The starting design was a 125-residue nanobody (VHH) with no reliably predicted position on its target, a PAAR domain-containing protein from the Rhizobium/Agrobacterium group. All structures and binding changes described here were computed, not measured, and reflect how each variant's predicted interface was rated.

Target sequence: MPQPVSLKGHQHKCPVHDHEGGPITATQQSFVTVNGVAIATVGDVCVCTGIPTDDQIAEGSTLAFVEGKKIARLNDKCAHGGEIVEGITWIKFD

Starting nanobody: QVQLQESGGGLVQAGGSLRLSCAASGRTFYTGLMGWFRQAPGKEREFVAAINWDNGKIKYVDSVKGRFTISRDNSKNTVYLEMNSLKPEDTAVYYCGALILEEEDPSSLDGKQYWGQGTQVTVSS

Co-folded model of the target and the binder:
Amino acid sequence: MPQPVSLKGHQHKCPVHDHEGGPITATQQSFVTVNGVAIATVGDVCVCTGIPTDDQIAEGSTLAFVEGKKIARLNDKCAHGGEIVEGITWIKFD
Amino acid sequence: QVQLQESGGGLVQAGGSLRLSCAASGRTFYTGLMGWFRQAPGKEREFVAAINWDNGKIKYVDSVKGRFTISRDNSKNTVYLEMNSLKPEDTAVYYCGALILEEEDPSSLDGKQYWGQGTQVTVSS
């Protein structure tokens, strides 16, 4: 099933106690954007806003890449065990 | 459907030059990215260069900066890779890749990754 593409600023949830999830804050690429906002890829930083700490996007599309990095989407997993919970509903990738 | 056709590969001596072409046919109204990847035997496919079709921004992998130049011809839906100062390490199958946004219905786009069949570049010492 194709999933909405995620951008810088989109939220992840984090299951670790007191971490509370938060936005994708640092993207490795600024080459491909939607309305000037960078598409997120595997390895990008998504911060936890409760206890301030960095999480990272760990999974992405197996088919679509920017600069050789897998495109991140709604529901893709993060390193702390959570997932991205936001995406652009009108642009989807498998 | 979009089809990608590479051409321009071949055998060249170290220090030589080649120009690769990739022509896209079919519908490309919403393409966001076209570019080049390469794969040497026994290695993973690696990113080489790409151009963002919408804004013209260009990106290269560090190992080819200053030697390779990517360019486009919008009237022909074609992207080129001019490879100069070639080294044996550049030997690989070069694949054209395109990330294209296709209309599924009036309010949504599907992002699709397309690949060509590849063209062999061999750089002899």
């Amino acid at each position: 099933m194709p999933q909405p593409v995620s951008l810088k600023g989109h939220q992840h949830k984090c299951p670790v106690h007191d971490h509370e999830g938060g936005p994708i804050t640092a993207t490795q690429q600024s080459f491909v954007t939607v309305n000037g906002v960078a598409i997120a890829t595997v390895g990008d930083v998504c911060v936890c806003t409760g206890i301030p700490t960095d999480d990272q996007i760990a999974e992405g599309s197996t088919l679509a890449f920017v600069e050789g990095k897998k495109i991140a989407r709604l529901n893709d997993k993060c390193a702390h065990g959570g997932e991205i919970v936001e995406g652009i509903t009108w642009i989807k990738f498998d | 459907q979009v089809q990608l056709q590479e051409s321009g590969g071949g055998l060249v001596q170290a220090g030589g030059s080649l120009r690769l072409s990739c022509a896209a046919s079919g519908r490309t109204f919403y393409t966001g990215l076209m570019g080049w990847f390469r794969q040497a035997p026994g290695k993973e496919r690696e990113f080489v260069a790409a151009i963002n079709w919408d804004n013209g921004k260009i990106k290269y992998v560090d190992s080819v900066k200053g030697r390779f130049t990517i360019s486009r011809d919008n009237s022909k839906n074609t992207v080129y890779l001019e490879m100069n100062s070639l080294k044996p390490e550049d030997t690989a199958v070069y694949y054209c890749g395109a990330l294209i946004l296709e209309e599924e219905d009036p309010s949504s786009l599907d992002g699709k990754q397309y690949w060509g069949q590849g063209t062999q570049v061999t750089v002899s010492s």

Residues are numbered sequentially along each chain, not by an antibody scheme. Each design was made from the best design so far and compared with it.

## Design 1: all three CDRs

L33->V/N52->L/L99->D/S108->N gave a poorer predicted binder than the start. The substitutions shortened a hydrophobic side chain in CDR1, replaced an amide with a hydrocarbon in CDR2, and added a charge and an amide to CDR3. Neither nanobody could be placed with confidence, so no contacts explained the decline.

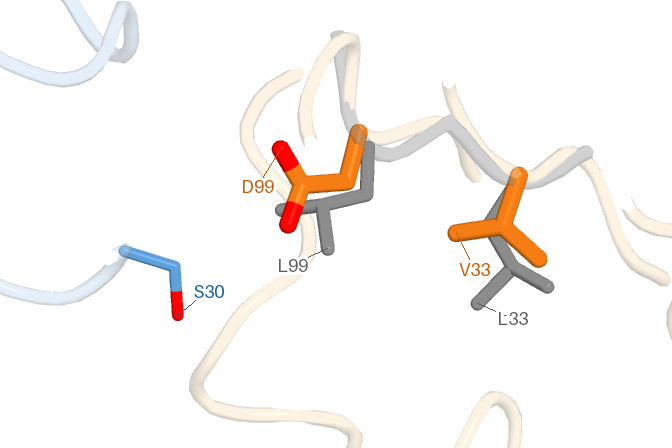
L99->D and L33->V near target S30, with the old binder laid onto the new pose, old side chains in gray, new ones in orange and target residues in blue. Here and below, any dashes link polar atoms that lie close in one sampled model; the description keeps to bonds found in a majority of the models.

## Design 2: positions 102 and 113

With E102->R/Q113->F, predicted affinity decreased. A charge reversal and a new aromatic ring in CDR3 left the binding position uncertain, again with no dependable contacts to interpret. The starting design was kept.

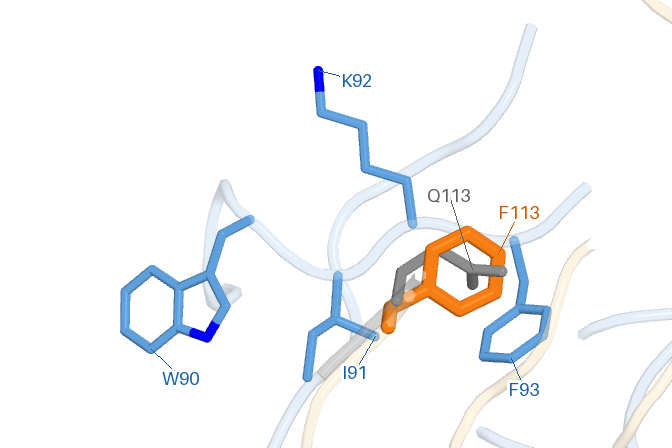
Q113->F near target W90, I91, K92 and F93, with the old binder laid onto the new pose.

## Design 3: positions 52 and 58

The predicted effect of N52->Y/I58->T was negative. CDR2 gained a large ring at one position and a small hydroxyl-bearing side chain at the other, but the nanobody still had no settled place on the target, and the cause of the drop was unclear.

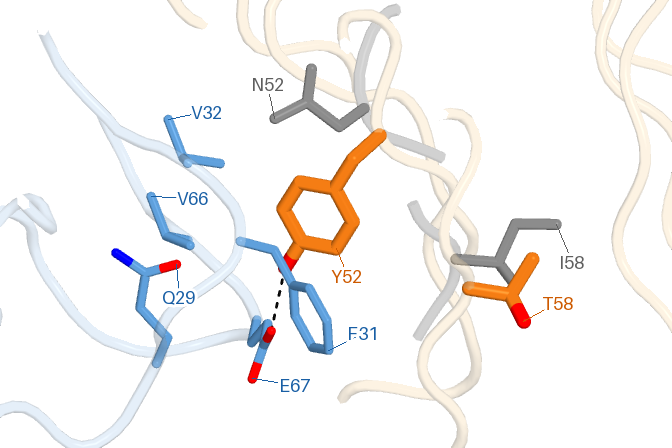
N52->Y and I58->T with target Q29, F31, V32, V66 and E67.

## Design 4: CDR2 and CDR3

K57->D/S108->I/D110->V/Q113->T was expected to be a far stronger binder. A well-defined pose appeared, with all four new residues against the target. In CDR2, D57 lay against target F31. In CDR3, I108 rested on target K92 and V110 on target P2. The binder's T113 paired its backbone with that of target L63, and both leaned on target F65 and hydrogen-bonded to its backbone.

The chemistry was plausible: isoleucine can cover the hydrocarbon stem of a lysine, valine suits a proline ring, and threonine offers a hydroxyl on a compact frame. All three also branch at the beta carbon, which favors an extended backbone suited to pairing with another chain. No single substitution could be credited, and all four were carried forward in the best design so far.

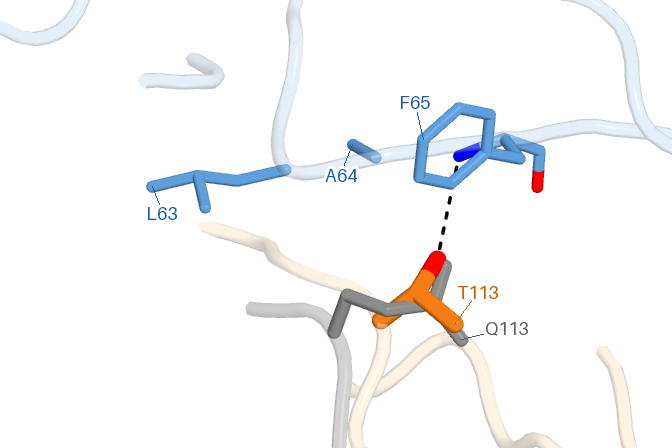
Q113->T with target L63, A64 and F65.

## Design 5: positions 58, 107, 111 and 113

The modelled interaction became much weaker with I58->M/S107->F/G111->I/T113->W, and the defined pose was lost. The binder's I58 and S107 had only grazed target F31 and W90, respectively, whereas G111 had made a backbone hydrogen bond with target K92 and T113 had engaged target L63 and F65. Bulk at these two closely held positions may have disrupted the backbone pairing, although the four substitutions could not be separated.

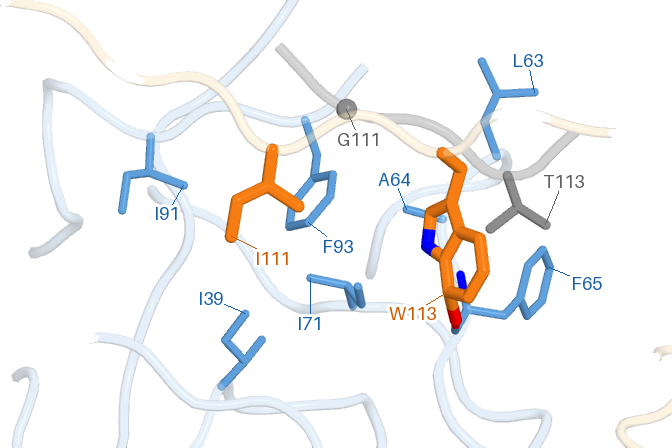
T113->W and G111->I with target I39, L63, A64, F65, I71, I91 and F93.

## Design 6: position 99

L99->E alone caused a large decrease in predicted affinity. This CDR3 leucine had nestled against target A64, I71 and F93, an entirely nonpolar cluster, and with glutamate the nanobody could no longer be placed reliably. Burying a carboxylate means stripping away its water, and these side chains probably offered nothing in return.

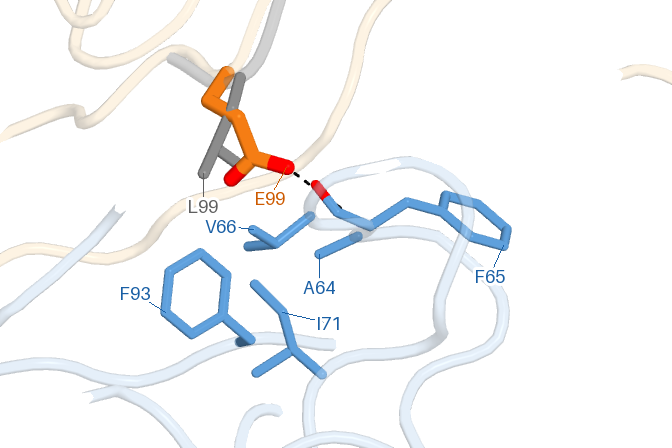
L99->E with target A64, F65, V66, I71 and F93.

## Design 7: position 111

G111->R made a much poorer predicted binder. The backbone hydrogen bond between this CDR3 glycine and target K92 gave way to an uncertain pose overall. Arginine added both length and positive charge beside a target lysine, so crowding and repulsion were each possible causes.

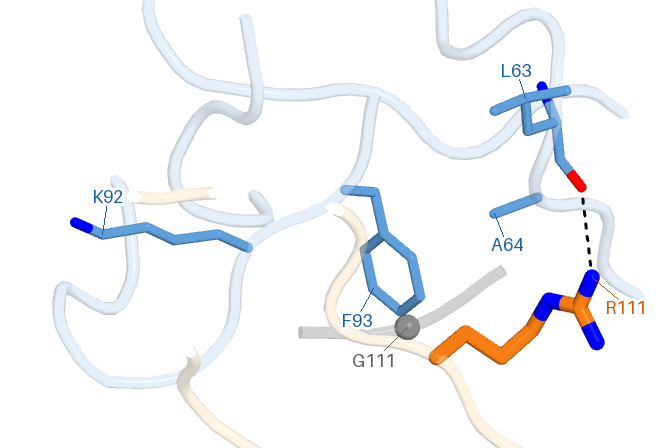
G111->R with target L63, A64, K92 and F93.

## Design 8: position 111

For G111->M, the predicted effect was strongly negative. Methionine is neutral and flexible, yet it too left the nanobody without a settled pose, so charge alone could not account for the arginine result. More likely, pairing with target K92 left little room for a side chain, or required backbone angles that glycine adopts most easily.

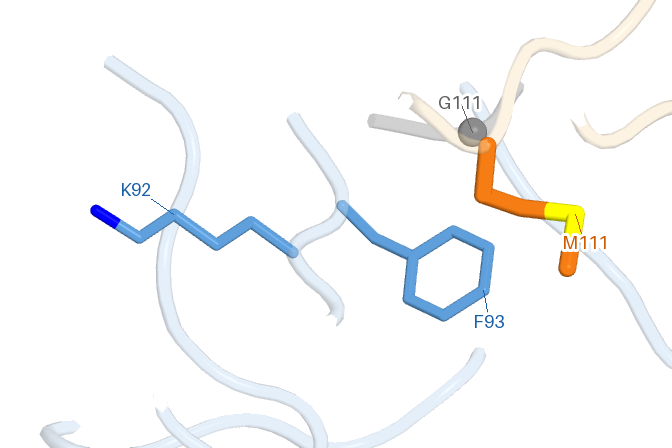
G111->M with target K92 and F93, the variant laid onto the earlier design's pose.

## Design 9: position 112

Predicted affinity increased with K112->R. Both the old and the new CDR3 side chain lay against target L63, so the contacts did not explain the gain. Arginine keeps the positive charge but ends in a broad, flat group, which may have covered the leucine better. With R112 retained, this became the best design so far.

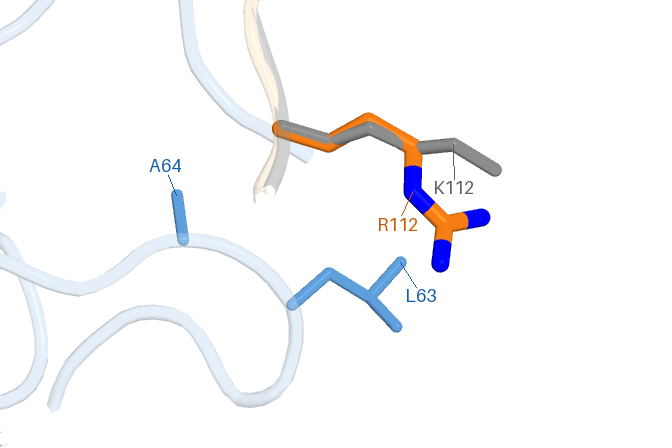
K112->R with target L63 and A64.

## Design 10: positions 50, 99, 109 and 113

A50->E/L99->V/L109->F/T113->L was expected to be a far weaker binder. No reliable pose survived the alteration of four contact residues. A charge replaced the small CDR2 alanine against target F31, and valine shortened the reach toward target A64, I71 and F93. A ring replaced the leucine whose backbone had paired with target W90 and K92, and position 113 lost its hydroxyl beside target F65. Any of these could have contributed.

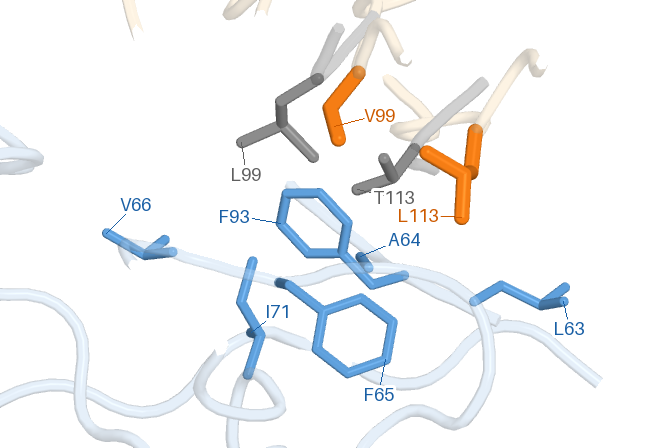
L99->V and T113->L with target L63, A64, F65, V66, I71 and F93.

## Design 11: positions 51 and 58

The modelled interaction weakened with I51->D/I58->L. Both CDR2 positions merely brushed target F31, before and after. The losses came elsewhere: the binder's L33 left target V66, and its framework residue F37 left target G68. Position 51 usually faces into a nanobody's core, so an aspartate there may have unsettled the surrounding structure, though it was not tested alone.

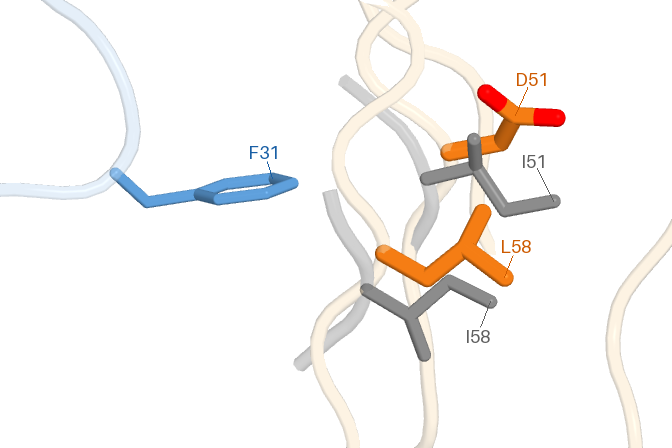
I51->D and I58->L with target F31.

## Design 12: position 110

V110->G sharply decreased predicted affinity. Valine had rested against target P2, whereas glycine lost that contact and made only a glancing one with target K92. The substitution removed a nonpolar surface and probably also loosened the CDR3 backbone between L109 and G111, both of which had been hydrogen-bonded to the target.

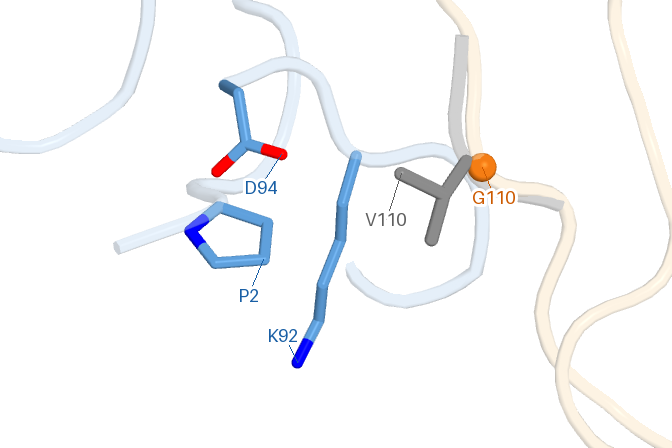
V110->G with target P2, K92 and D94.

## Design 13: position 99

The design carrying L99->I was a far poorer predicted binder. Isoleucine kept the contact with target F93 but lost A64 and I71. The binder's L101 gained a contact with target F93, while framework residues F37 and W115 came away from target G68 and F65, respectively.

Isoleucine matches leucine in size but branches closer to the backbone, and it apparently could not fill the same space. Together with the glutamate result, this suggested that the site selected for shape as well as hydrophobicity.

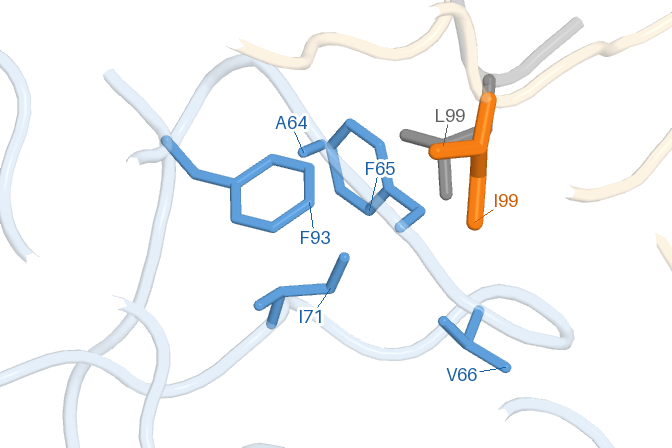
L99->I with target A64, F65, V66, I71 and F93.

## Design 14: positions 32 and 33

G32->L/L33->E strengthened the modelled interaction. In CDR1, G32 had made no consistent contact, while leucine lightly touched target V32 and F93. At position 33, glutamate kept leucine's contacts with target F31 and V66, gave up V32, and added a hydrogen bond to the backbone of target E67. The binder's L101 also came to rest on target F93.

Glutamate can lay its hydrocarbon stem on a nonpolar surface while its tip accepts a hydrogen bond from a backbone NH. That may be why a charge was accommodated here, unlike at position 99. The gain belonged to the pair, and both substitutions were carried forward.

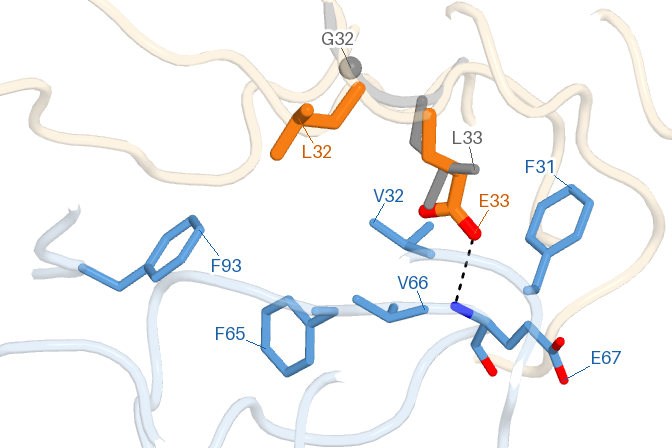
L33->E and G32->L with target F31, V32, F65, V66, E67 and F93.

## Design 15: positions 109 and 113

L109->I/T113->N had a large negative predicted effect. The local contacts did not explain it: I109 still paired its backbone with target W90 and K92, and N113 kept threonine's interactions with target L63 and F65. Elsewhere, the binder's E33 lost contact with target V66, and R112 with target L63. The altered side-chain shapes may have shifted how the nanobody sat, even with the CDR3 hydrogen bonds intact.

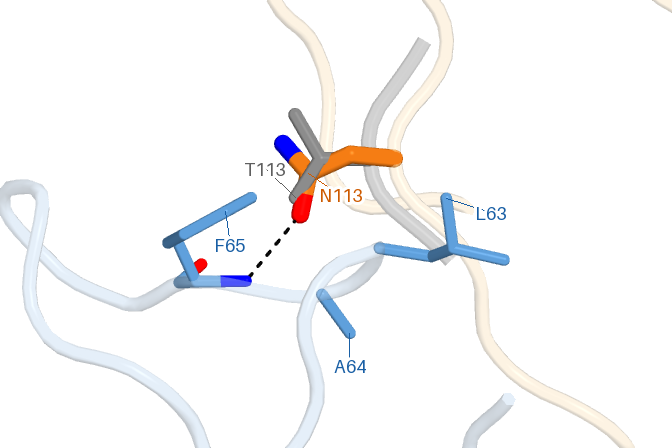
T113->N with target L63, A64 and F65.

## Design 16: positions 52, 58, 99 and 109

Predicted affinity fell steeply with N52->I/I58->F/L99->W/L109->G, and the pose became uncertain. The binder's N52 had lain against target F31 and hydrogen-bonded to its backbone, a bond that an isoleucine side chain cannot make. Tryptophan may have been too large for the site formed by target A64, I71 and F93, and glycine may have loosened the pairing with target W90 and K92. Position 58 had been only marginally in contact with target F31. The individual effects remained unknown.

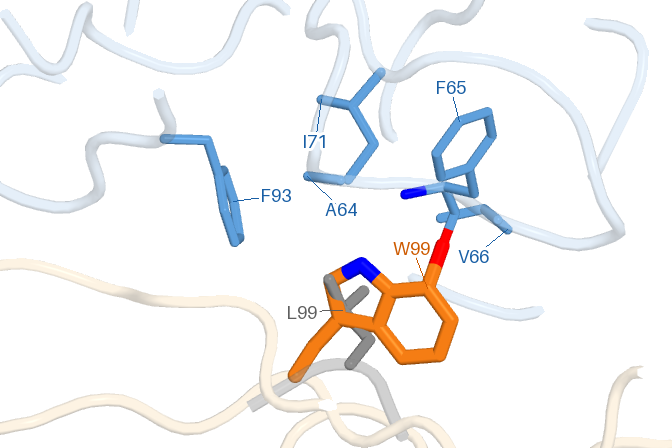
L99->W with target A64, F65, V66, I71 and F93.

## Design 17: positions 32 and 33

L32->N/E33->Q was expected to be a weaker binder. N32 still grazed target V32 but no longer reached F93. Q33 stayed against target F31, losing both the V66 contact and the hydrogen bond to the E67 backbone. Glutamine resembles glutamate in shape but is a weaker hydrogen-bond acceptor, which might explain the lost bond. The more polar residue at position 32 could also have contributed.

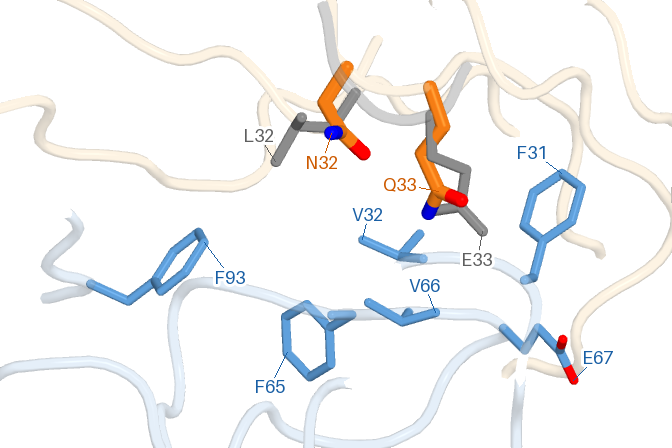
E33->Q and L32->N with target F31, V32, F65, V66, E67 and F93.

## The resulting design and the target's preferences

Design 14 was the best overall, a far better predicted binder than the start, with a confidently modelled interface. It carried G32->L/L33->E/K57->D/S108->I/D110->V/K112->R/Q113->T.

Final nanobody: QVQLQESGGGLVQAGGSLRLSCAASGRTFYTLEMGWFRQAPGKEREFVAAINWDNGDIKYVDSVKGRFTISRDNSKNTVYLEMNSLKPEDTAVYYCGALILEEEDPSILVGRTYWGQGTQVTVSS

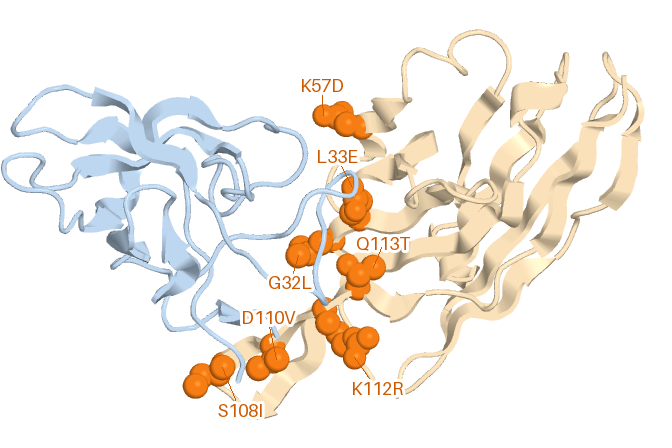
The whole final complex, with the target in pale blue, the binder in pale orange and side chains that differ from the start as orange spheres.

The predictions favored a CDR3 that laid its backbone along the target. The binder's L109 paired with target W90 and K92, G111 with K92 and D94, and T113 with L63. Single substitutions supported glycine at 111, valine at 110 against target P2, and arginine over lysine at 112 against target L63. Isoleucine at 108, leucine at 109 and compact, polar threonine at 113 belonged to the favored arrangement, but were only ever changed alongside other residues.

The predictions also favored close nonpolar packing, above all leucine at binder position 99 against target A64, I71 and F93, with L101 also on F93. Target F31 was surrounded by the binder's E33, A50, N52, D57 and K59. Here the favored side chains combined packing with hydrogen bonds to the target backbone, E33 to E67 and N52 to F31, with E33 accompanied by leucine at 32. Framework residues F37, F47 and W115 completed the interface against target G68, E67 and F65, respectively.

The clearest things to avoid were a larger residue at 111, removal of the side chain at 110, and a negative charge or altered branching at 99. With less certainty, the predictions also disfavored replacing T113 or putting a charge at 51. Even swapping leucine for isoleucine at 99 greatly lowered predicted affinity, so the modelled target asked for the right shape as well as the right chemistry.